The binder covers a patch of short helices and loops on acetoin dehydrogenase from Pseudomonadota, a surface where leucines, prolines and a methionine lie among charged and polar residues. It is an 85-residue minibinder that meets this patch with its first and third helices. All structures and binding effects here are computed rather than measured, and they may be mistaken.

Target sequence, possibly a single domain of the protein: MIENWITIGGVRIRYVDSGGEGIPMFLLSGIGGSLEFWSNQFGALGESLRLIAWDYPGHGLSDGDGLPHDPDRYATFALDVMNTLGLERVVAVGNSLGGAIALRMAGLAPDRIAGLVLASPAMMGPEVFLPFRLMALPLLGELMNKPGKLSVEQQIAALFHDPASATVALRRVIWRNVHKDGASRTLLATMRLTLWIGGVRKRYWARSRALLAATTCPILFIHGRQDVVLPVQQSIDCAGLNPRAEVKLIEDCGHTPQIEIPERFNEELLAFARKVDGGLEVSQ

Starting binder: SKKISEKTAKEFKEILKAIIEELKEILKIIKKYKNDEKVEKMEKTVEKLEEKLEKKADDKDRDTWIEIWEAMIKLLGKMFEYADQ

The two are predicted to dock like this:
Amino acid sequence: MIENWITIGGVRIRYVDSGGEGIPMFLLSGIGGSLEFWSNQFGALGESLRLIAWDYPGHGLSDGDGLPHDPDRYATFALDVMNTLGLERVVAVGNSLGGAIALRMAGLAPDRIAGLVLASPAMMGPEVFLPFRLMALPLLGELMNKPGKLSVEQQIAALFHDPASATVALRRVIWRNVHKDGASRTLLATMRLTLWIGGVRKRYWARSRALLAATTCPILFIHGRQDVVLPVQQSIDCAGLNPRAEVKLIEDCGHTPQIEIPERFNEELLAFARKVDGGLEVSQ
Amino acid sequence: SKKISEKTAKEFKEILKAIIEELKEILKIIKKYKNDEKVEKMEKTVEKLEEKLEKKADDKDRDTWIEIWEAMIKLLGKMFEYADQ
Repeated sequence: MIENWITIGGVRIRYVDSGGEGIPMFLLSGIGGSLEFWSNQFGALGESLRLIAWDYPGHGLSDGDGLPHDPDRYATFALDVMNTLGLERVVAVGNSLGGAIALRMAGLAPDRIAGLVLASPAMMGPEVFLPFRLMALPLLGELMNKPGKLSVEQQIAALFHDPASATVALRRVIWRNVHKDGASRTLLATMRLTLWIGGVRKRYWARSRALLAATTCPILFIHGRQDVVLPVQQSIDCAGLNPRAEVKLIEDCGHTPQIEIPERFNEELLAFARKVDGGLEVSQ
Repeated sequence: SKKISEKTAKEFKEILKAIIEELKEILKIIKKYKNDEKVEKMEKTVEKLEEKLEKKADDKDRDTWIEIWEAMIKLLGKMFEYADQ
């Protein structure tokens, strides 16, 4: 992957563009992640599809902008990224927080979003991983988010059903991301805006469900059955809100299907992209 | 010592129970690469805090709950410090 840079409102943002043909697949990572979380997609599909991934403000190698972001602000920023890159229309592909962002992009700019692929999406219901709820408490979040080996191992234990999914290369990326200056503050700001000790704040999951019901593009949910961060039932329930939504449930998979079952995820992504692209070309 | 309501005490107990669960999970992770006398002492400390929490379940004394909270925070800090050595 060859990294590129853009500037949005004085904030330097890292991205990768595979340069392939067809409708761009706009790839959105989970909180605290980075564009390398999509390496298996670039490696397998980069010549078949146009793939674009980027680091949010304060994530990966992108600058922080000093602002607390919730999914609505991230979605507005993501649309600015699309504008700066000249992307008129995309399929938005989001994992976890990235799923919440993708859905909000479709709400804000429905003509810009040709389809949604939601991989273990966040903020679809009130239930979330107990450690994330504990991070919302004063002092405790800062202690639980200290850079170091334990933070990396906790992340791996939470993200993956099989810890072998964390290759040496991926562990180095997670280490870099955890040790980025300001990364903990960025993550905690988003978590405290969206979570409390009882779970996801109602205004965020209620908004997600309303947006799902109103979405007019195709929607694909992909959710690992062993996901300990977000219960698979949330994707099942939310898919029921929209007849355009399909659900694919994956056995022996945790929170990060694009890393844990990359061949299956890549097949689903490719099929979805071709379905959306072929549907757009078909007219009377 | 100041008194708190029965409802507040129950809510505080549930939060402290959640912290105990997290301390136990963190120790499982640490034990994968450090399984020594310090980890055993931390495990015993978690067990003592859990017992103290259960024995104080209906205590309306605010200082008792603050004392348990402070001990749990101190232990969590030690776990992160030790794990990174």

Each variant is made from, and compared with, the parent sequence, meaning the best design up to that point. Replacements are always in the binder.

## Variant 1: positions 18 and 80

Problem: What happens with A18->R/F80->P, a pair of replacements in the first and third helices?

Solution: The pair is predicted to be severely damaging, and the starting binder remains the parent sequence. In the parent, A18 touches the target's L130, and F80 lies against the target's M144 and L150. The variant cannot be placed reliably on the target, so its contacts are unknown. Proline removes the aromatic ring and tends to break helices, while arginine brings a charge beside a leucine. Either could be responsible.

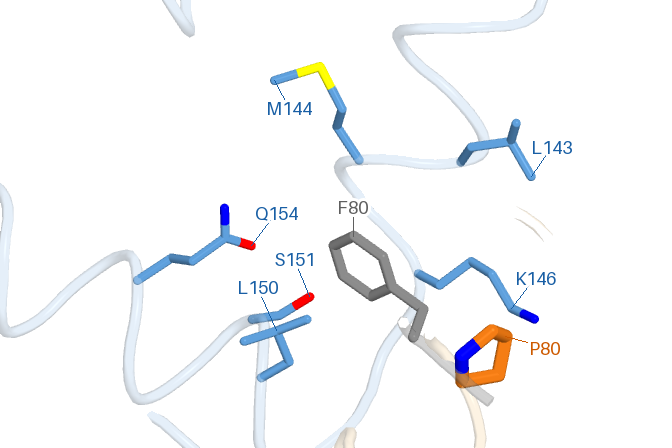
F80->P, with the variant laid onto the parent's pose near target M144, L150 and Q154; the old side chain is gray, the new one orange and target residues blue. Throughout, dashed lines are the polar contacts of just the one model drawn; the description keeps to bonds found in a majority of the models.

## Variant 2: position 18

Problem: How does the first helix respond to A18->L?

Solution: This replacement is predicted to be advantageous, and it enters the parent sequence. Alanine reaches only the target's L130, whereas leucine keeps that contact and extends to I197 on a target loop. The longer nonpolar side chain probably covers hydrophobic surface that a methyl group leaves open.

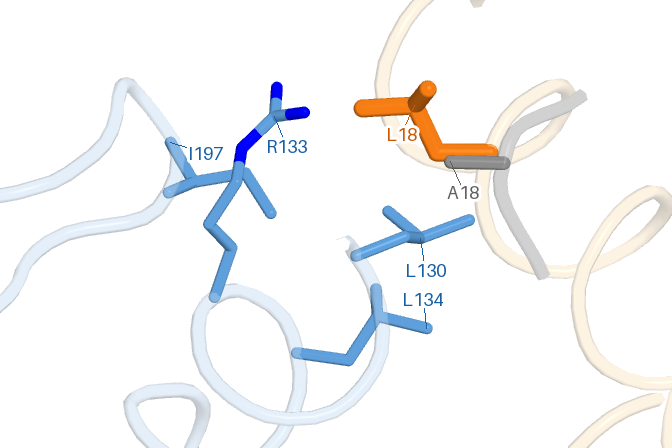
A18->L beside target L130, R133, L134 and I197.

## Variant 3: position 33

Problem: What does Y33->D do, farther along the first helix?

Solution: The predicted effect is negative, so tyrosine stays. Y33 rests against the target's K149 and E153. Aspartate forms a salt bridge with K149 but gives up the packing against both residues. An exposed ion pair competes with water, and here it seems to be worth less than the broad contact of a ring.

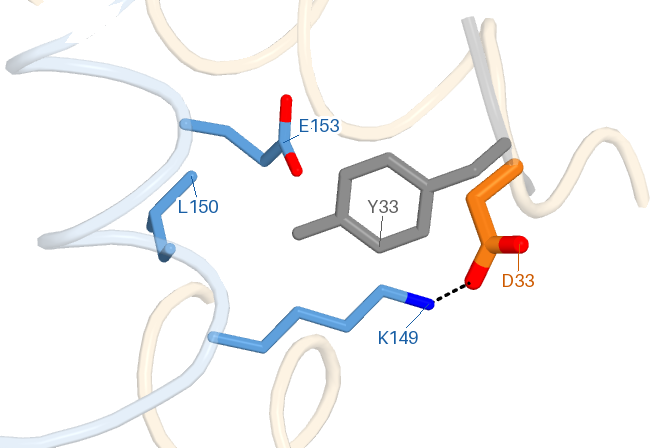
Y33->D with target K149, L150 and E153.

## Variant 4: position 79

Problem: What is the effect of M79->K in the third helix?

Solution: It is computed to be strongly unfavorable and is discarded. M79 only grazes the target's L150, and lysine makes fuller contact with it. Elsewhere, binder D84 gains contact with target K149, while binder I73 loses target L140. These shifts hardly explain so large a drop. Possibly the charge is costly beside a leucine, or methionine helps hold the binder's own helices together.

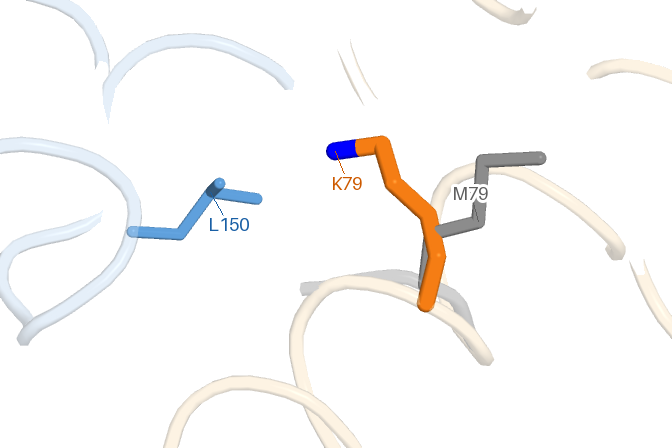
M79->K next to target L150.

## Variant 5: position 33

Problem: How does the first helix fare with Y33->M?

Solution: The predicted effect is positive, and M33 joins L18 in the parent sequence. Methionine lies against the target's K149 and E153, just as tyrosine does, and binder D84 loses its hydrogen bond to the backbone of target L150. The contacts therefore offer no clear reason for the gain. A flexible, nonpolar chain may simply fit the carbon stems of these charged residues better than a rigid ring.

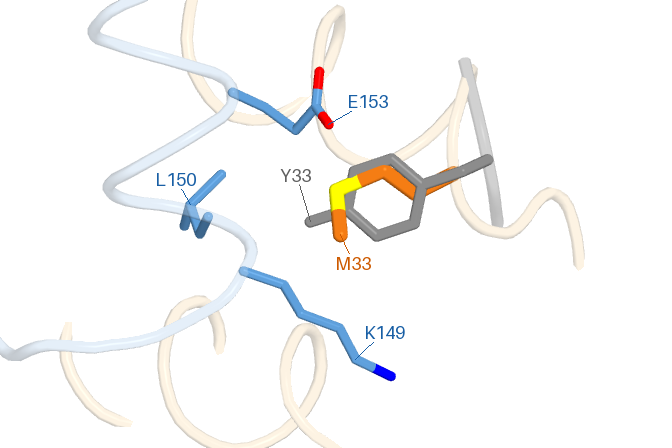
Y33->M with target K149, L150 and E153.

## Variant 6: position 80

Problem: What follows from F80->Y, which adds a hydroxyl to a ring in the third helix?

Solution: The replacement is predicted to be tolerated, with essentially no change, and the parent sequence keeps F80. Tyrosine retains the contacts with the target's M144 and L150, reaches Q154, and hydrogen bonds to both Q154 and the M144 backbone. Binder W69 also picks up target L140, and D84 regains its bond to the L150 backbone. The new bonds may only repay the cost of taking polar groups out of water.

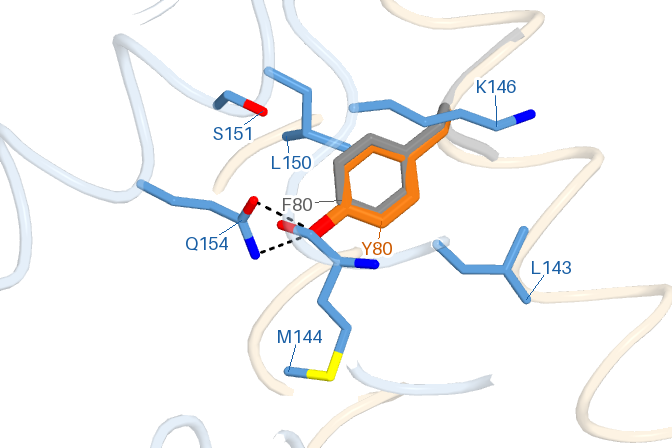
F80->Y among target L143, M144, L150 and Q154.

## Variant 7: position 77

Problem: What does G77->A do within the third helix?

Solution: Its computed effect is about neutral, and it is not carried forward. Glycine and alanine both just brush the target's L143. Alanine generally suits a helix better, but the added methyl finds no substantial new contact with the target.

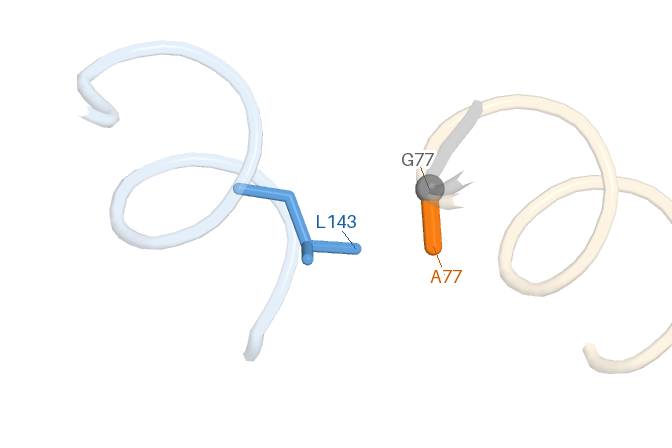
G77->A near target L143.

## Variant 8: position 33

Problem: What comes of M33->R in the first helix?

Solution: Arginine is predicted to be highly damaging, so methionine stays. The packing against the target's K149 and E153 disappears, and the new positive charge sits close to that of K149. Although E153 might seem a natural partner, no salt bridge forms. Repulsion and lost packing probably act together.

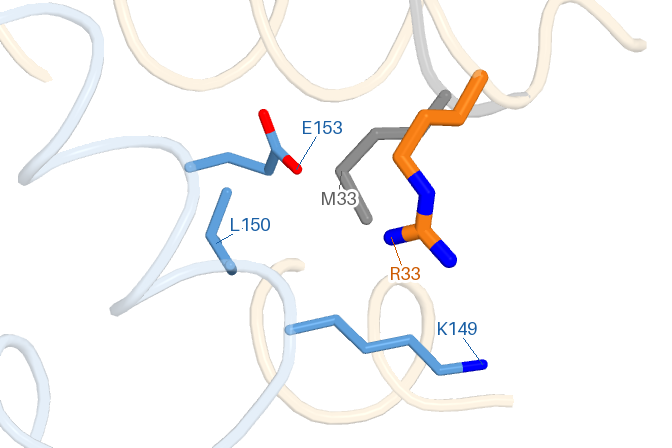
M33->R with target K149, L150 and E153.

## Variant 9: position 26

Problem: How does the design respond to I26->A, midway along the first helix?

Solution: This is computed to be unfavorable, and I26 is retained. Isoleucine presses against the target's L150, whereas alanine only skims L150 and Q154. Binder F80 gains target S151, but M33 loses target K149 and L76 loses target L140. Shortening the side chain likely leaves a gap beside L150 and lets neighboring contacts loosen.

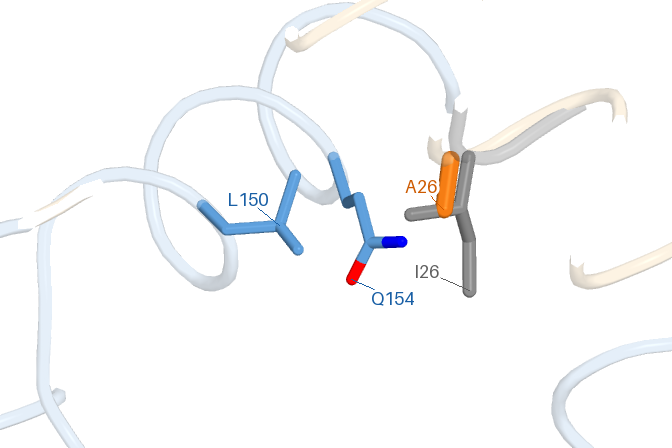
I26->A beside target L150 and Q154.

## Variant 10: position 29

Problem: What is the result of I29->E, one turn farther along?

Solution: The predicted effect is negative, leaving the parent sequence unchanged. I29 contacts the target's L150 and Q154. Glutamate still touches L150 but trades Q154 for E153, which brings like charges together. That repulsion, along with poorer nonpolar cover for L150, plausibly accounts for the loss.

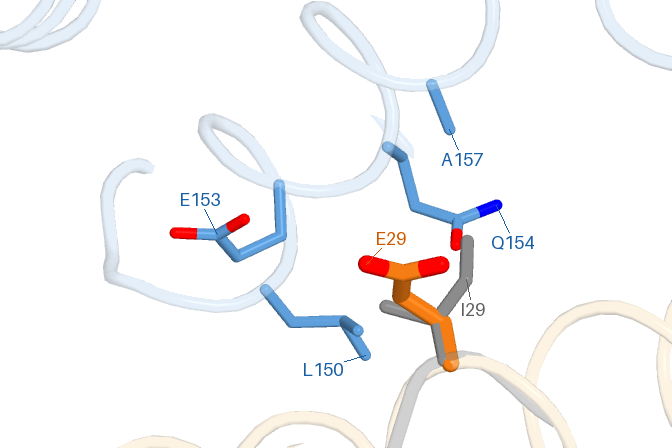
I29->E with target L150, E153, Q154 and A157.

## Variant 11: position 33

Problem: What happens with M33->Q, an uncharged side chain of similar length?

Solution: Glutamine is computed to be very unfavorable and is not kept. It loses methionine's contact with the target's K149 and only grazes E153, although binder D84 recovers its hydrogen bond to the L150 backbone. Charge alone thus cannot explain the pattern at this position. Methionine and tyrosine both lie along K149 and E153, while aspartate, arginine and glutamine do not, which suggests that nonpolar contact is what counts.

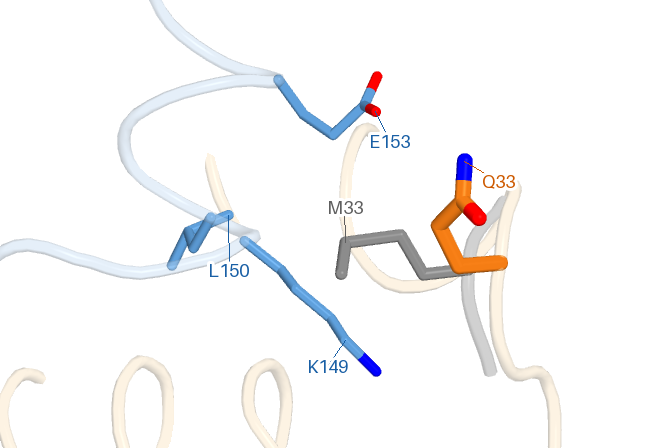
M33->Q with target K149, L150 and E153.

## Variant 12: positions 76 and 80

Problem: How do L76->T/F80->Y behave together in the third helix?

Solution: The combination is predicted to be advantageous, and both replacements pass into the parent sequence. Threonine keeps leucine's contacts with the target's L140 and L143. Y80 holds on to target M144 and L150 and adds contact and a hydrogen bond with Q154, while binder M33 loses target E153.

Since F80->Y alone makes little difference to the same parent, T76 appears to tip the balance, though it may need Y80 to do so. Its contacts do not show why. Perhaps the smaller side chain lets the helix settle more comfortably.

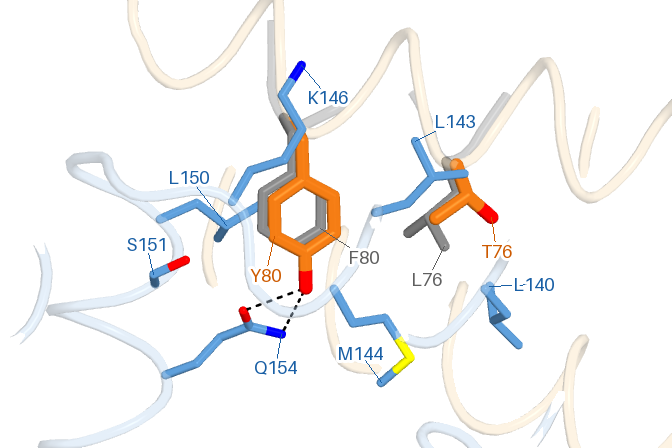
L76->T/F80->Y with target L140, L143, M144, L150 and Q154.

## Variant 13: positions 18 and 73

Problem: What is the effect of L18->Q/I73->R, in the first and third helices?

Solution: The pair is predicted to be damaging, and neither replacement is adopted. Q18 keeps the target's L130 and hydrogen bonds to R133, but lets go of I197. R73 contacts target L139 and L143 in place of isoleucine's L140. Meanwhile, binder W69 gains target L140, Y80 bonds to the M144 backbone, and T76 loses L143. Both replacements put polar groups against hydrophobic surface, a likely cost, but their separate shares are unknown.

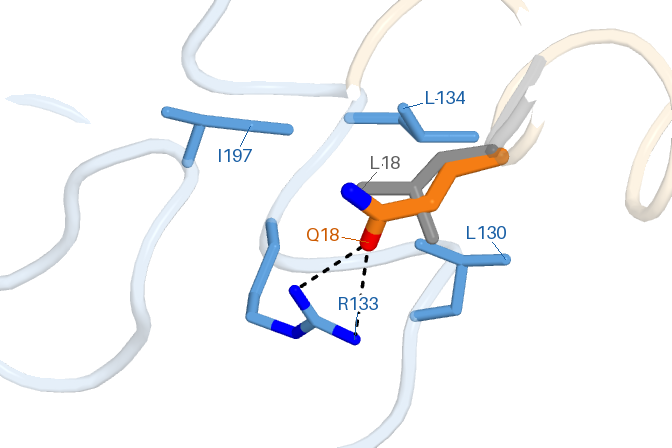
L18->Q beside target L130, R133, L134 and I197.

## Variant 14: position 22

Problem: What does the charge reversal E22->K do in the first helix?

Solution: The predicted effect is strongly negative, and E22 stays. Glutamate nestles against the target's P131, L134 and M144, and lysine keeps P131 and L134 but loses M144. Binder E21 also parts from target L130, and M33 from target K149, suggesting a disturbance along the helix. No salt bridge with the target is broken, so the contacts only partly explain the size of the loss.

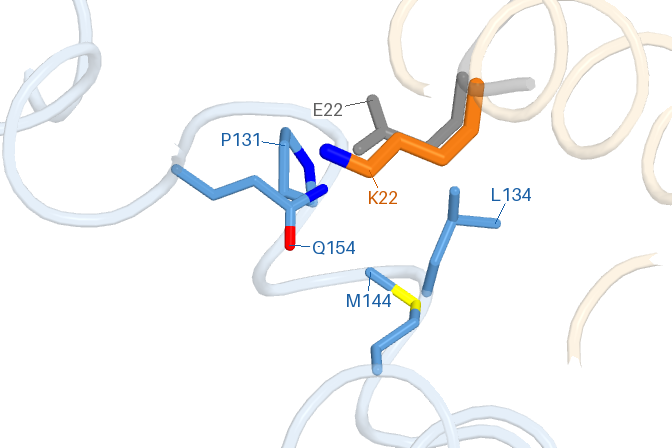
E22->K among target P131, L134, M144 and Q154.

## The resulting binder

The best design overall is variant 12, which carries A18->L/Y33->M/L76->T/F80->Y. It is predicted to be far more favorable than the starting binder, and its interface is modelled with confidence.

Final binder: SKKISEKTAKEFKEILKLIIEELKEILKIIKKMKNDEKVEKMEKTVEKLEEKLEKKADDKDRDTWIEIWEAMIKLTGKMYEYADQ

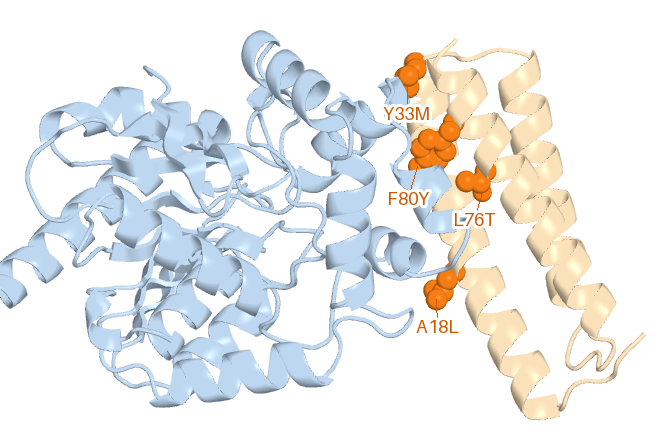
The whole final complex, with the target in pale blue, the binder in pale orange and the side chains that differ from the start as orange spheres.

## What this target wants

The predictions favor broad nonpolar coverage. The target's L150 is a hub, surrounded by binder I26, I29, I30, Y80 and A83, and isoleucine is preferred to the alternatives tried at 26 and 29. Leucine at binder position 18 spans target L130 and I197, with I15 also touching I197. Binder I19, W69, I73 and T76 cover the stretch containing target L137, L140 and L143.

At position 33 the predictions favor methionine, lying along target K149. Position 80 suits an aromatic ring against target M144 and L150, with tyrosine best when accompanied by T76. Glutamate is preferred to lysine at 22, and binder D84 keeps a hydrogen bond to the target's K149 backbone.

The computed results argue against like charges beside target K149 or E153, strongly polar side chains at 33, lysine at 22 or 79, and a cavity at 26. Proline within a helix is also suspect, though it is not tested alone. On this surface, an extra hydrogen bond or salt bridge is not predicted to make up for lost nonpolar contact.